# A nanobody against a DUF370 domain-containing protein

The target was a DUF370 domain-containing protein from Bacillota.

Target sequence: MYIHLGGNVVVPDKDIIAIFDISVVTTSDATVQFLKISEEEGFVVRISDEKPKSFIITERDKKSIIYMSPISTFTLIKRTQKIEE

Starting nanobody, numbered sequentially along the chain: AVQLQASGGGFVQPGGSLRLSCAASGFTFSSANMGWFRQAPGKEREFVSAILGRLGLTYYADSVKGRFTISRDNSKNTVYLQMNSLRAEDTATYYCARVRLFILAGGRVYVQPGVWGQGTQVTVSS

Co-folded model of the target and the binder:
Amino acid sequence: MYIHLGGNVVVPDKDIIAIFDISVVTTSDATVQFLKISEEEGFVVRISDEKPKSFIITERDKKSIIYMSPISTFTLIKRTQKIEE
Amino acid sequence: AVQLQASGGGFVQPGGSLRLSCAASGFTFSSANMGWFRQAPGKEREFVSAILGRLGLTYYADSVKGRFTISRDNSKNTVYLQMNSLRAEDTATYYCARVRLFILAGGRVYVQPGVWGQGTQVTVSS
């Protein structure tokens, strides 16, 4: 089962391990540092030119990808809840 | 197959301490977010604490803040819950789970539990 993250990006639901509201980036030194390192190492995918509303941490086979998405955390929560059925 | 085994429960007097352990297998533990939940008889299971795999950030229910500490040991694939200053209302079966976290504006946390392990009973009584 796949979750649409915006643009042309879909990921398997089970690969998603966390979703953050973009506003949290400026309120946590640990989150800022994590994102800085992740961008430097090439693990960040910006989904569109639109201002991001969320970022999504995925993990598969010990490989992590962070997507910056124009879709709100509220919308993404609802998408993940549909899969629980 | 994901397996989670909680242990370390027991009887303790009010004001006492216990440390719970949750051994995990069947998934990549070091990046997984883990959580503790509890269920008292006749009540719904409630969130207690969570720890992020990659960031190490911790979150607590208001009822346990300052008394409980979540931690993890990635070399042992184990998450811990140190429970101090225990009260009668902490009596419950405690469960661990791999969780998915949504970190909202203002730092609020919505925790979506996955597969549950077996629970461990904690009883706080005189």

All structures and outcomes described here were predicted by computer, and binding was never measured.

## The borders of the binding loops

The first step, p.Pro113Tyr in the binder's CDR3, was predicted to be advantageous. Neither proline nor tyrosine made lasting contact with the target, but other loops adjusted. Binder Asn33 settled against target Ile17, while binder Ser31 lost its hydrogen bond to target Glu59. Binder Arg54 left target Phe34 and Ser64 for a backbone hydrogen bond with Glu59 and packing against Lys62. Removing a rigid proline may have let the loops seat differently. This variant became the parent sequence.

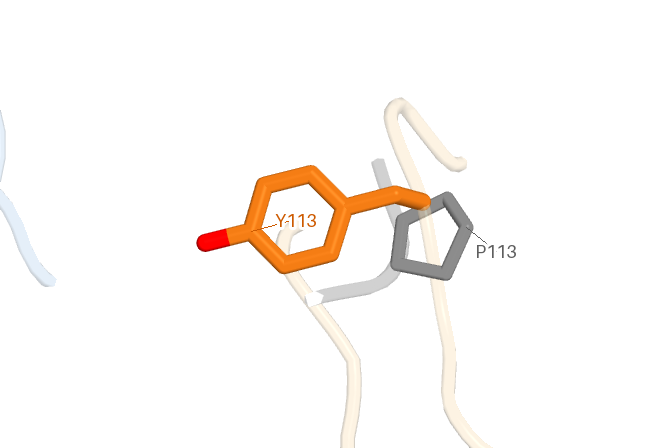
The p.Pro113Tyr site, with the old side chain in gray and the new in orange; target residues, otherwise blue, are too distant to appear. Each close-up shows one of several predicted models, with close polar atoms joined by dashes; the text goes by what most predictions agree on, which may be fewer bonds.

The next step, p.Ser31Tyr + p.Gly53Lys in CDR1 and CDR2, was predicted to be tolerated, with no clear gain. Both original residues had only grazed target Ile17 and Glu59. The new tyrosine lay against target Lys62, and the new lysine formed a salt bridge with target Glu59. However, binder Arg54 lost its hold on those same partners, so the changes may simply have traded one set of contacts for another. The parent sequence was kept.

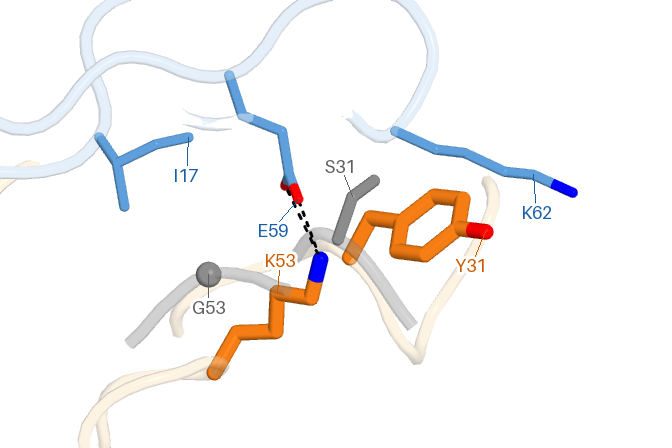
The changes p.Ser31Tyr + p.Gly53Lys beside target Ile17, Glu59 and Lys62.

In CDR3, p.Arg108Leu was predicted to be damaging and was discarded. Neither side chain engaged the target consistently. Elsewhere, binder Asn33 and Arg54 gave up the contacts acquired in the first step, but nothing at position 108 explained why.

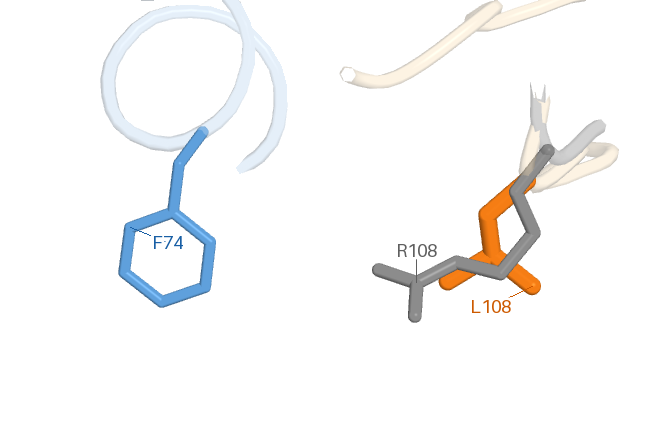
The change p.Arg108Leu with target Phe74.

## CDR2 and the centre of CDR3

The prediction for p.Leu57Thr in CDR2 was damaging. Leucine had rested against target Phe20 and Phe34, whereas threonine found no stable partner and the binder shifted on the target. A shorter, more polar side chain probably could not cover this aromatic patch, which spans a strand and a helix. Leucine stayed.

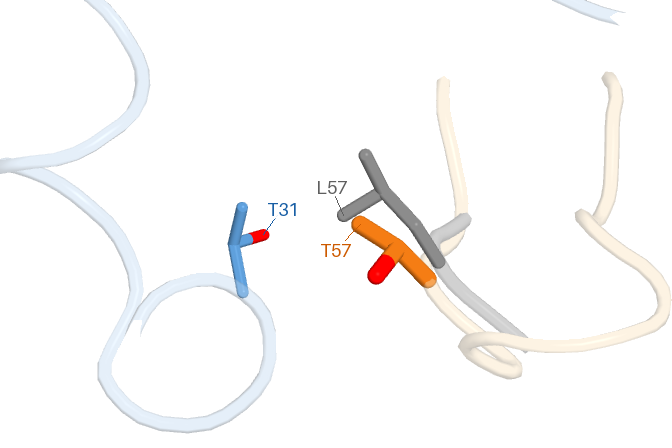
The change p.Leu57Thr near target Thr31, with the old binder superimposed on the new pose.

A charge reversal in the same loop, p.Arg54Glu, was predicted to be damaging. Arginine had made a backbone hydrogen bond with target Glu59 and packed against Lys62, while glutamate merely brushed target Phe34, Glu59 and Ser64. Binder Leu55 and Leu57 also lost their packing against target Phe43 and Phe20, respectively. Repulsion from target Glu59 may have contributed, and the change was dropped.

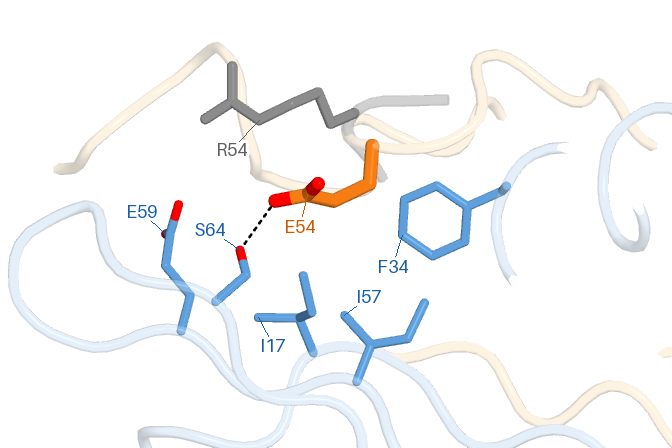
The change p.Arg54Glu among target Phe34, Glu59 and Ser64, with the old binder overlaid on the new pose.

The CDR3 pair p.Phe102Pro + p.Ala105Leu was predicted to be severely damaging and was rejected. The variant could not be placed reliably on the target. In the parent sequence, Phe102 had packed against target Ile19 and Ile77, while Ala105 only skimmed target Asp21 and Ser23. Proline removes both the aromatic ring and a backbone hydrogen bond donor, and it might have distorted the pairing of neighbouring binder Ile103 with the target strand. Its effect was not separated from that of the leucine.

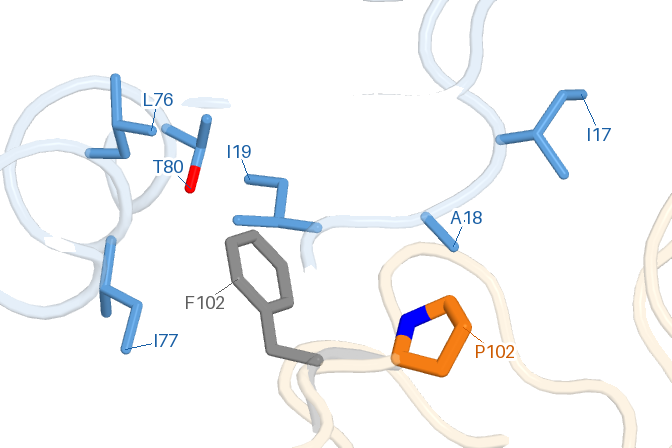
The change p.Phe102Pro with target Ile19, Ile77, Thr80 and their neighbours.

Back in CDR2, p.Arg54Lys was predicted to be damaging. Lysine made a hydrogen bond to target Ser64 in place of arginine's contacts with Glu59 and Lys62. The binder moved, and its Leu55 came away from target Phe43 and Ser64. Since both lysine and glutamate fell short, charge alone could not account for the preference, and arginine's reach or shape probably mattered. Arg54 was retained.

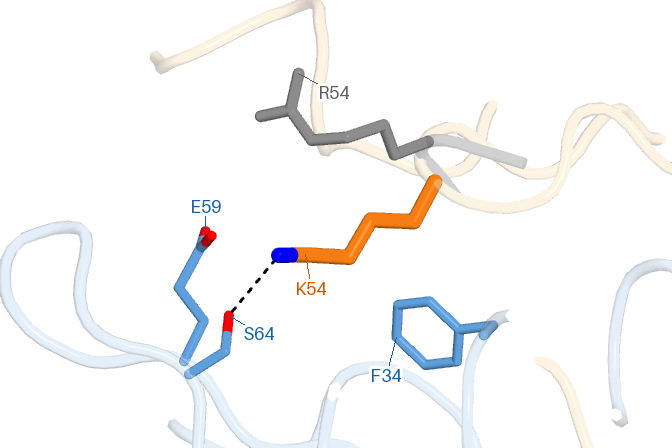
The change p.Arg54Lys near target Phe34, Glu59 and Ser64, with the old binder fitted onto the new pose.

Across CDR2 and CDR3, p.Gly53Ile + p.Leu101Pro + p.Phe102Trp was predicted to be highly damaging, and no dependable complex emerged. Binder Gly53 had lightly touched target Ile17 and Glu59, and binder Leu101 had done the same at target Ala18 and Ile19. Proline could have spoiled backbone pairing along that strand, isoleucine could have strained CDR2, or tryptophan could have crowded the site at target Ile19 and Ile77. The step did not distinguish these causes, and none of its changes was kept.

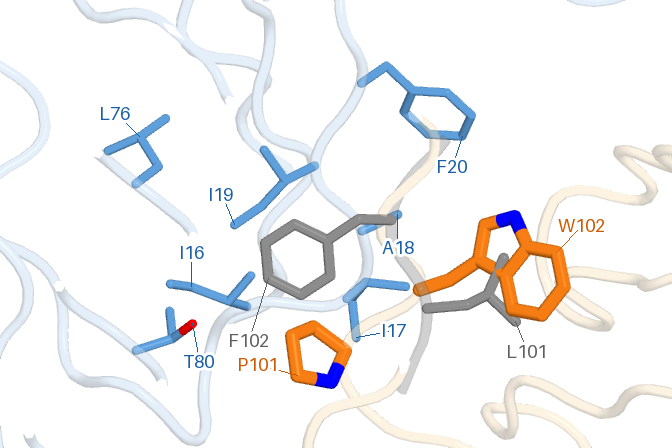
The changes p.Leu101Pro + p.Phe102Trp beside target Ile16 to Phe20, Leu76 and Thr80.

Together, p.Leu57Phe + p.Tyr59Asn in CDR2 were predicted to be damaging and were set aside. Phenylalanine preserved leucine's packing against target Phe34 but not against Phe20. Asparagine lost tyrosine's glancing contacts with target Phe20, Val24 and Thr31. Either change could have been responsible, although poorer coverage of target Phe20 would also fit the result for threonine at position 57.

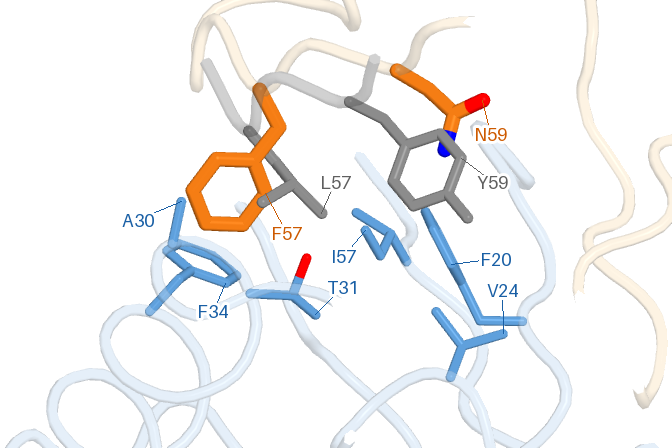
The changes p.Leu57Phe + p.Tyr59Asn facing target Phe20, Val24, Thr31 and Phe34.

The step p.Arg54Asn + p.Arg100Lys + p.Leu101Phe, spanning CDR2 and CDR3, was predicted to be strongly damaging. It left the binder's position uncertain and was not adopted. Binder Arg100 had formed a salt bridge with target Asp13 and a hydrogen bond to its backbone. Lysine keeps the charge but lacks the flat guanidinium group that suits such combined bonding. Losing binder Arg54, or placing a larger residue beside target Ala18 and Ile19, could equally have contributed.

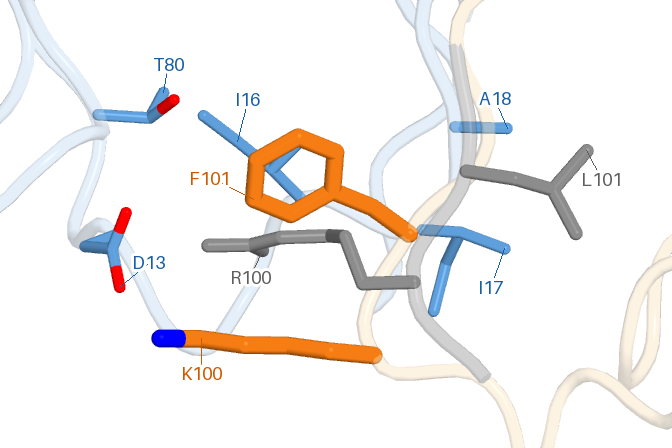
The changes p.Arg100Lys + p.Leu101Phe near target Asp13, Ile16, Ile17 and Ala18, with the variant overlaid on the earlier pose.

## The flanks of CDR3 and CDR1

A severely damaging effect was predicted for p.Arg108Gly + p.Tyr110Asp + p.Gln112Ser in CDR3, and the parent sequence stood. Binder Tyr110 had lain against target Ile77 and hydrogen bonded to Gln81, while binder Gln112 had bonded to target Thr80. The variant gave no trustworthy pose, possibly because the shorter side chains could no longer reach this helix and the loop after it.

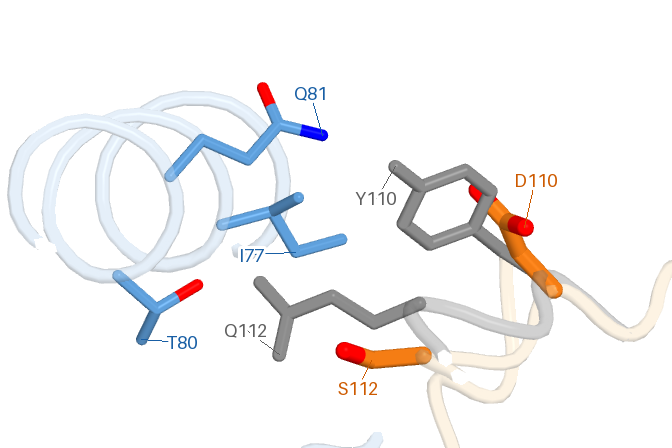
The changes p.Tyr110Asp + p.Gln112Ser opposite target Ile77, Thr80 and Gln81.

At the start of CDR3, p.Val99Phe was predicted to be advantageous and entered the parent sequence. Valine had made no persistent contact, and phenylalanine only just reached target Ile17. However, adjacent binder Arg100 gained packing against target Ile16 and Ile17, and binder Arg54 gained a hydrogen bond to the backbone of target Lys62. The ring may have helped mainly by supporting the surrounding loops.

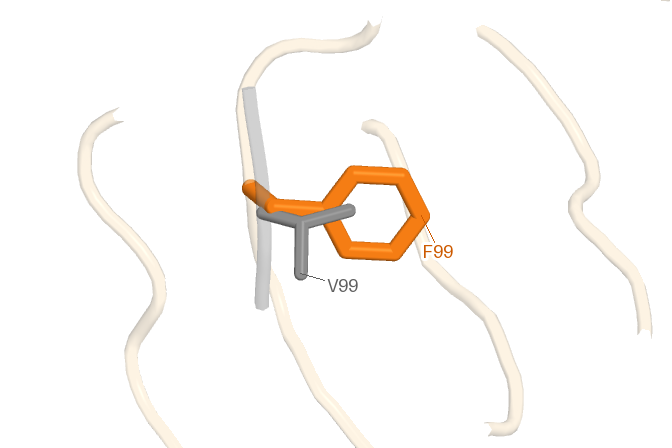
The change p.Val99Phe, with no target residue near enough to be drawn.

The combination p.Met34Tyr + p.Val111Ile, in CDR1 and CDR3, was predicted to be advantageous, and both changes were carried forward. Neither position held a steady contact with the target before or after, and binder Phe102 lost packing against target Thr73. The contacts therefore did not explain the gain. Better packing within the nanobody was one possibility.

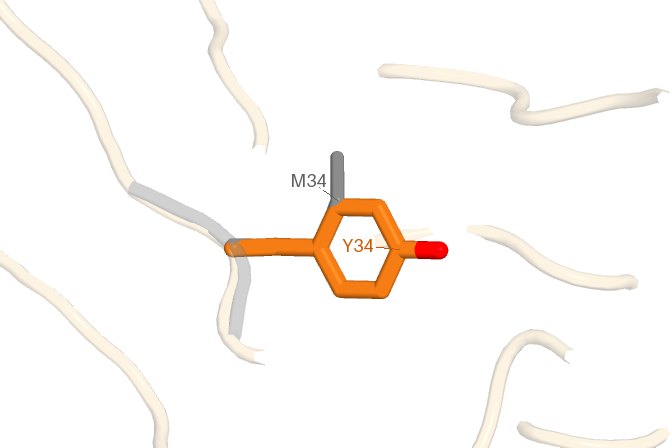
The change p.Met34Tyr, with no target residue in drawing range.

In CDR3, p.Arg108Ser + p.Tyr110Gly + p.Gln112Gly was predicted to be highly damaging and was rejected. Position 110 lost its contacts with target Ile77 and Gln81. Position 112 exchanged its hydrogen bond to target Thr80 for faint contact with the target's tail, Ile83 to Glu85. Glycine offers no side chain for packing and also loosens a loop. Together with the earlier changes at these positions, this suggested that the flank of CDR3 braced the binder against the helix, although no single residue was isolated.

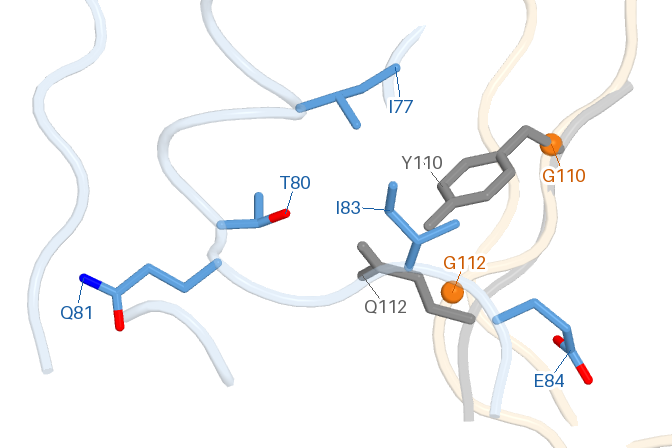
The changes p.Tyr110Gly + p.Gln112Gly with target Ile77, Thr80, Gln81, Ile83 and Glu84.

The CDR1 change p.Phe29Ser was predicted to be damaging, so phenylalanine remained. Neither residue had a regular partner on the target, which left no direct explanation. A phenylalanine here commonly tucks into the antibody domain, and serine may have left CDR1 less well supported.

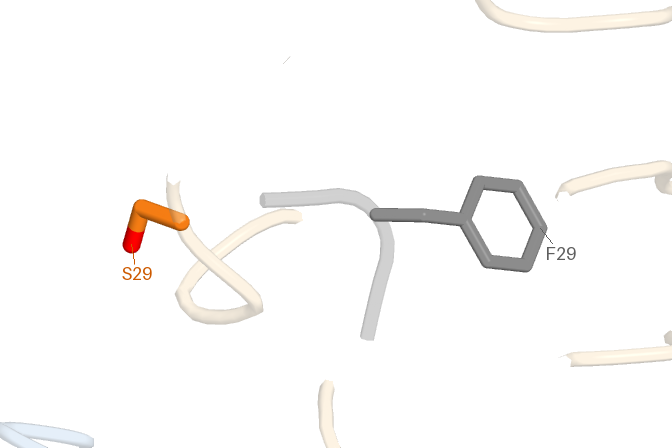
The change p.Phe29Ser, with the old binder superimposed on the new pose and no target residue close enough to show.

## Along the target strand and its neighbouring helix

The step p.Asn33Ser + p.Leu52Asn + p.Phe102Tyr, with a change in each CDR, was predicted to be advantageous and gave the new parent sequence. Binder Ser33 kept the hydrogen bond to the backbone of target Ile17, though not asparagine's packing. Binder Asn52 lay against target Ala18 as well as Phe20, leucine's former partner. Binder Tyr102 preserved the ring's contacts with target Ile19 and Ile77 and added a hydrogen bond to Thr80.

Elsewhere, binder Leu57 gained packing against target Thr31 and Ile57, and binder Gln112 switched its hydrogen bond to the backbone of target Thr80. Tyrosine suits a hydrophobic site with a polar rim, but the gain could be assigned only to the changes as a group.

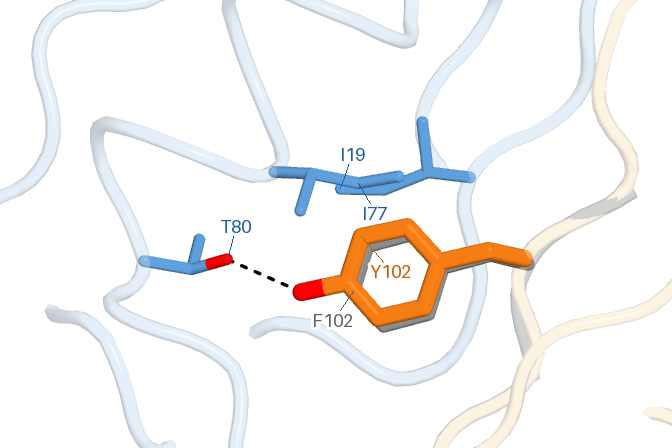
The change p.Phe102Tyr among target Ile19, Ile77 and Thr80.

On its own, p.Arg100Met in CDR3 was predicted to be severely damaging and was discarded. Arginine had formed a salt bridge with target Asp13, hydrogen bonded to the backbones of Asp13 and Ile16, and packed against Ile16. With methionine, no credible complex was obtained. Methionine is long and flexible but has neither a charge nor side-chain hydrogen bond donors, so arginine's polar bonds were probably what anchored this part of the loop.

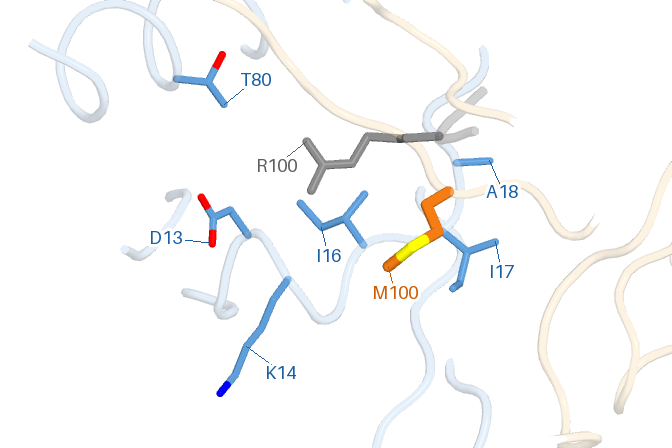
The change p.Arg100Met beside target Asp13, Lys14, Ile16 and Ile17.

Near the end of CDR3, p.Gly114Ala was predicted to be tolerated. Neither residue engaged the target steadily, and there was apparently room for a methyl group. With no evident benefit, the parent sequence kept glycine.

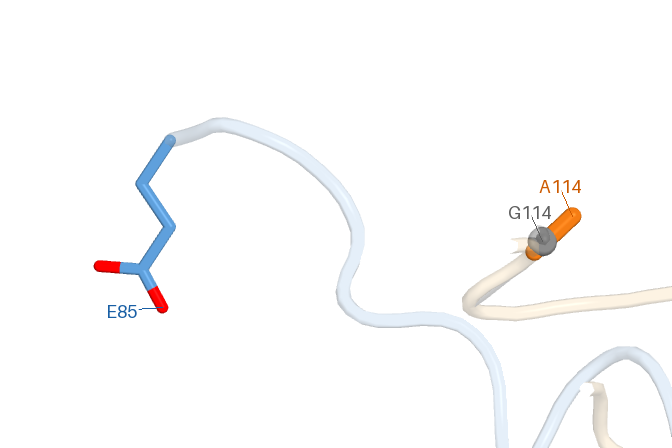
The change p.Gly114Ala with target Glu85.

Exchanging isomers in CDR3 through p.Leu104Ile was predicted to be tolerated, making little difference. Leucine had packed against target Ile77, whereas isoleucine met Thr73, a turn earlier on the same helix. One contact seemed to compensate for the other, and the change was not carried forward.

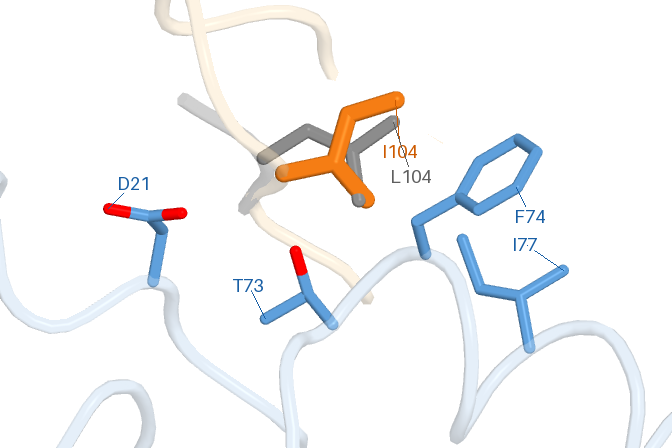
The change p.Leu104Ile near target Asp21, Thr73, Phe74 and Ile77.

## The interface as a whole

The best design carried p.Asn33Ser + p.Met34Tyr + p.Leu52Asn + p.Val99Phe + p.Phe102Tyr + p.Val111Ile + p.Pro113Tyr. It was predicted to be far better than the starting nanobody, and its interface was modelled with confidence.

Final sequence: AVQLQASGGGFVQPGGSLRLSCAASGFTFSSASYGWFRQAPGKEREFVSAINGRLGLTYYADSVKGRFTISRDNSKNTVYLQMNSLRAEDTATYYCARFRLYILAGGRVYIQYGVWGQGTQVTVSS

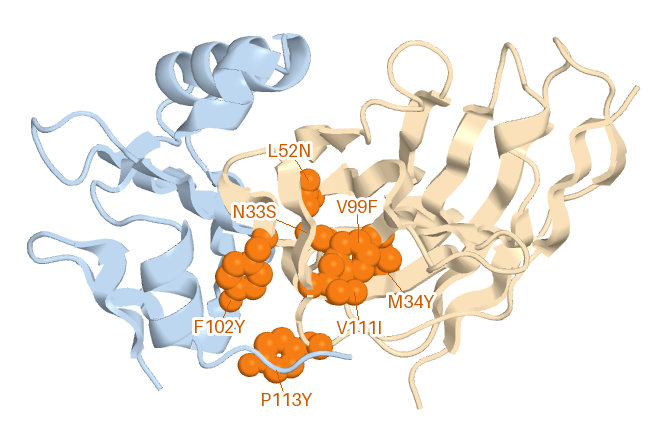
The final complex, with the target in pale blue, the binder in pale orange and side chains that differ from the start as orange spheres.

The predictions favored a binder whose Leu101 and Ile103 paired backbone to backbone with the target strand from Ile17 to Asp21. Beside this pairing, they favored arginine at position 100 for target Asp13 and the nearby backbone, and phenylalanine or tyrosine at 102 against target Ile19 and Ile77. The target helix bearing Ile77 and Thr80 was best served by leucine or isoleucine at binder position 104, together with binder Tyr110 and Gln112. In CDR2, the preferred arrangement placed Arg54 by target Glu59 and Lys62, with binder Leu55, Leu57 and Tyr59 covering the hydrophobic surface around target Phe20 and Phe34.

The predictions disfavored replacing binder Arg54 or Arg100, shortening Leu57, and combinations that put proline at 101 or 102 or trimmed the side chains at 108, 110 and 112. Binder positions with little or no target contact also mattered. The modelled outcomes favored keeping Phe29 and Arg108, placing aromatic residues at 99 and 113, and introducing Tyr34 together with Ile111.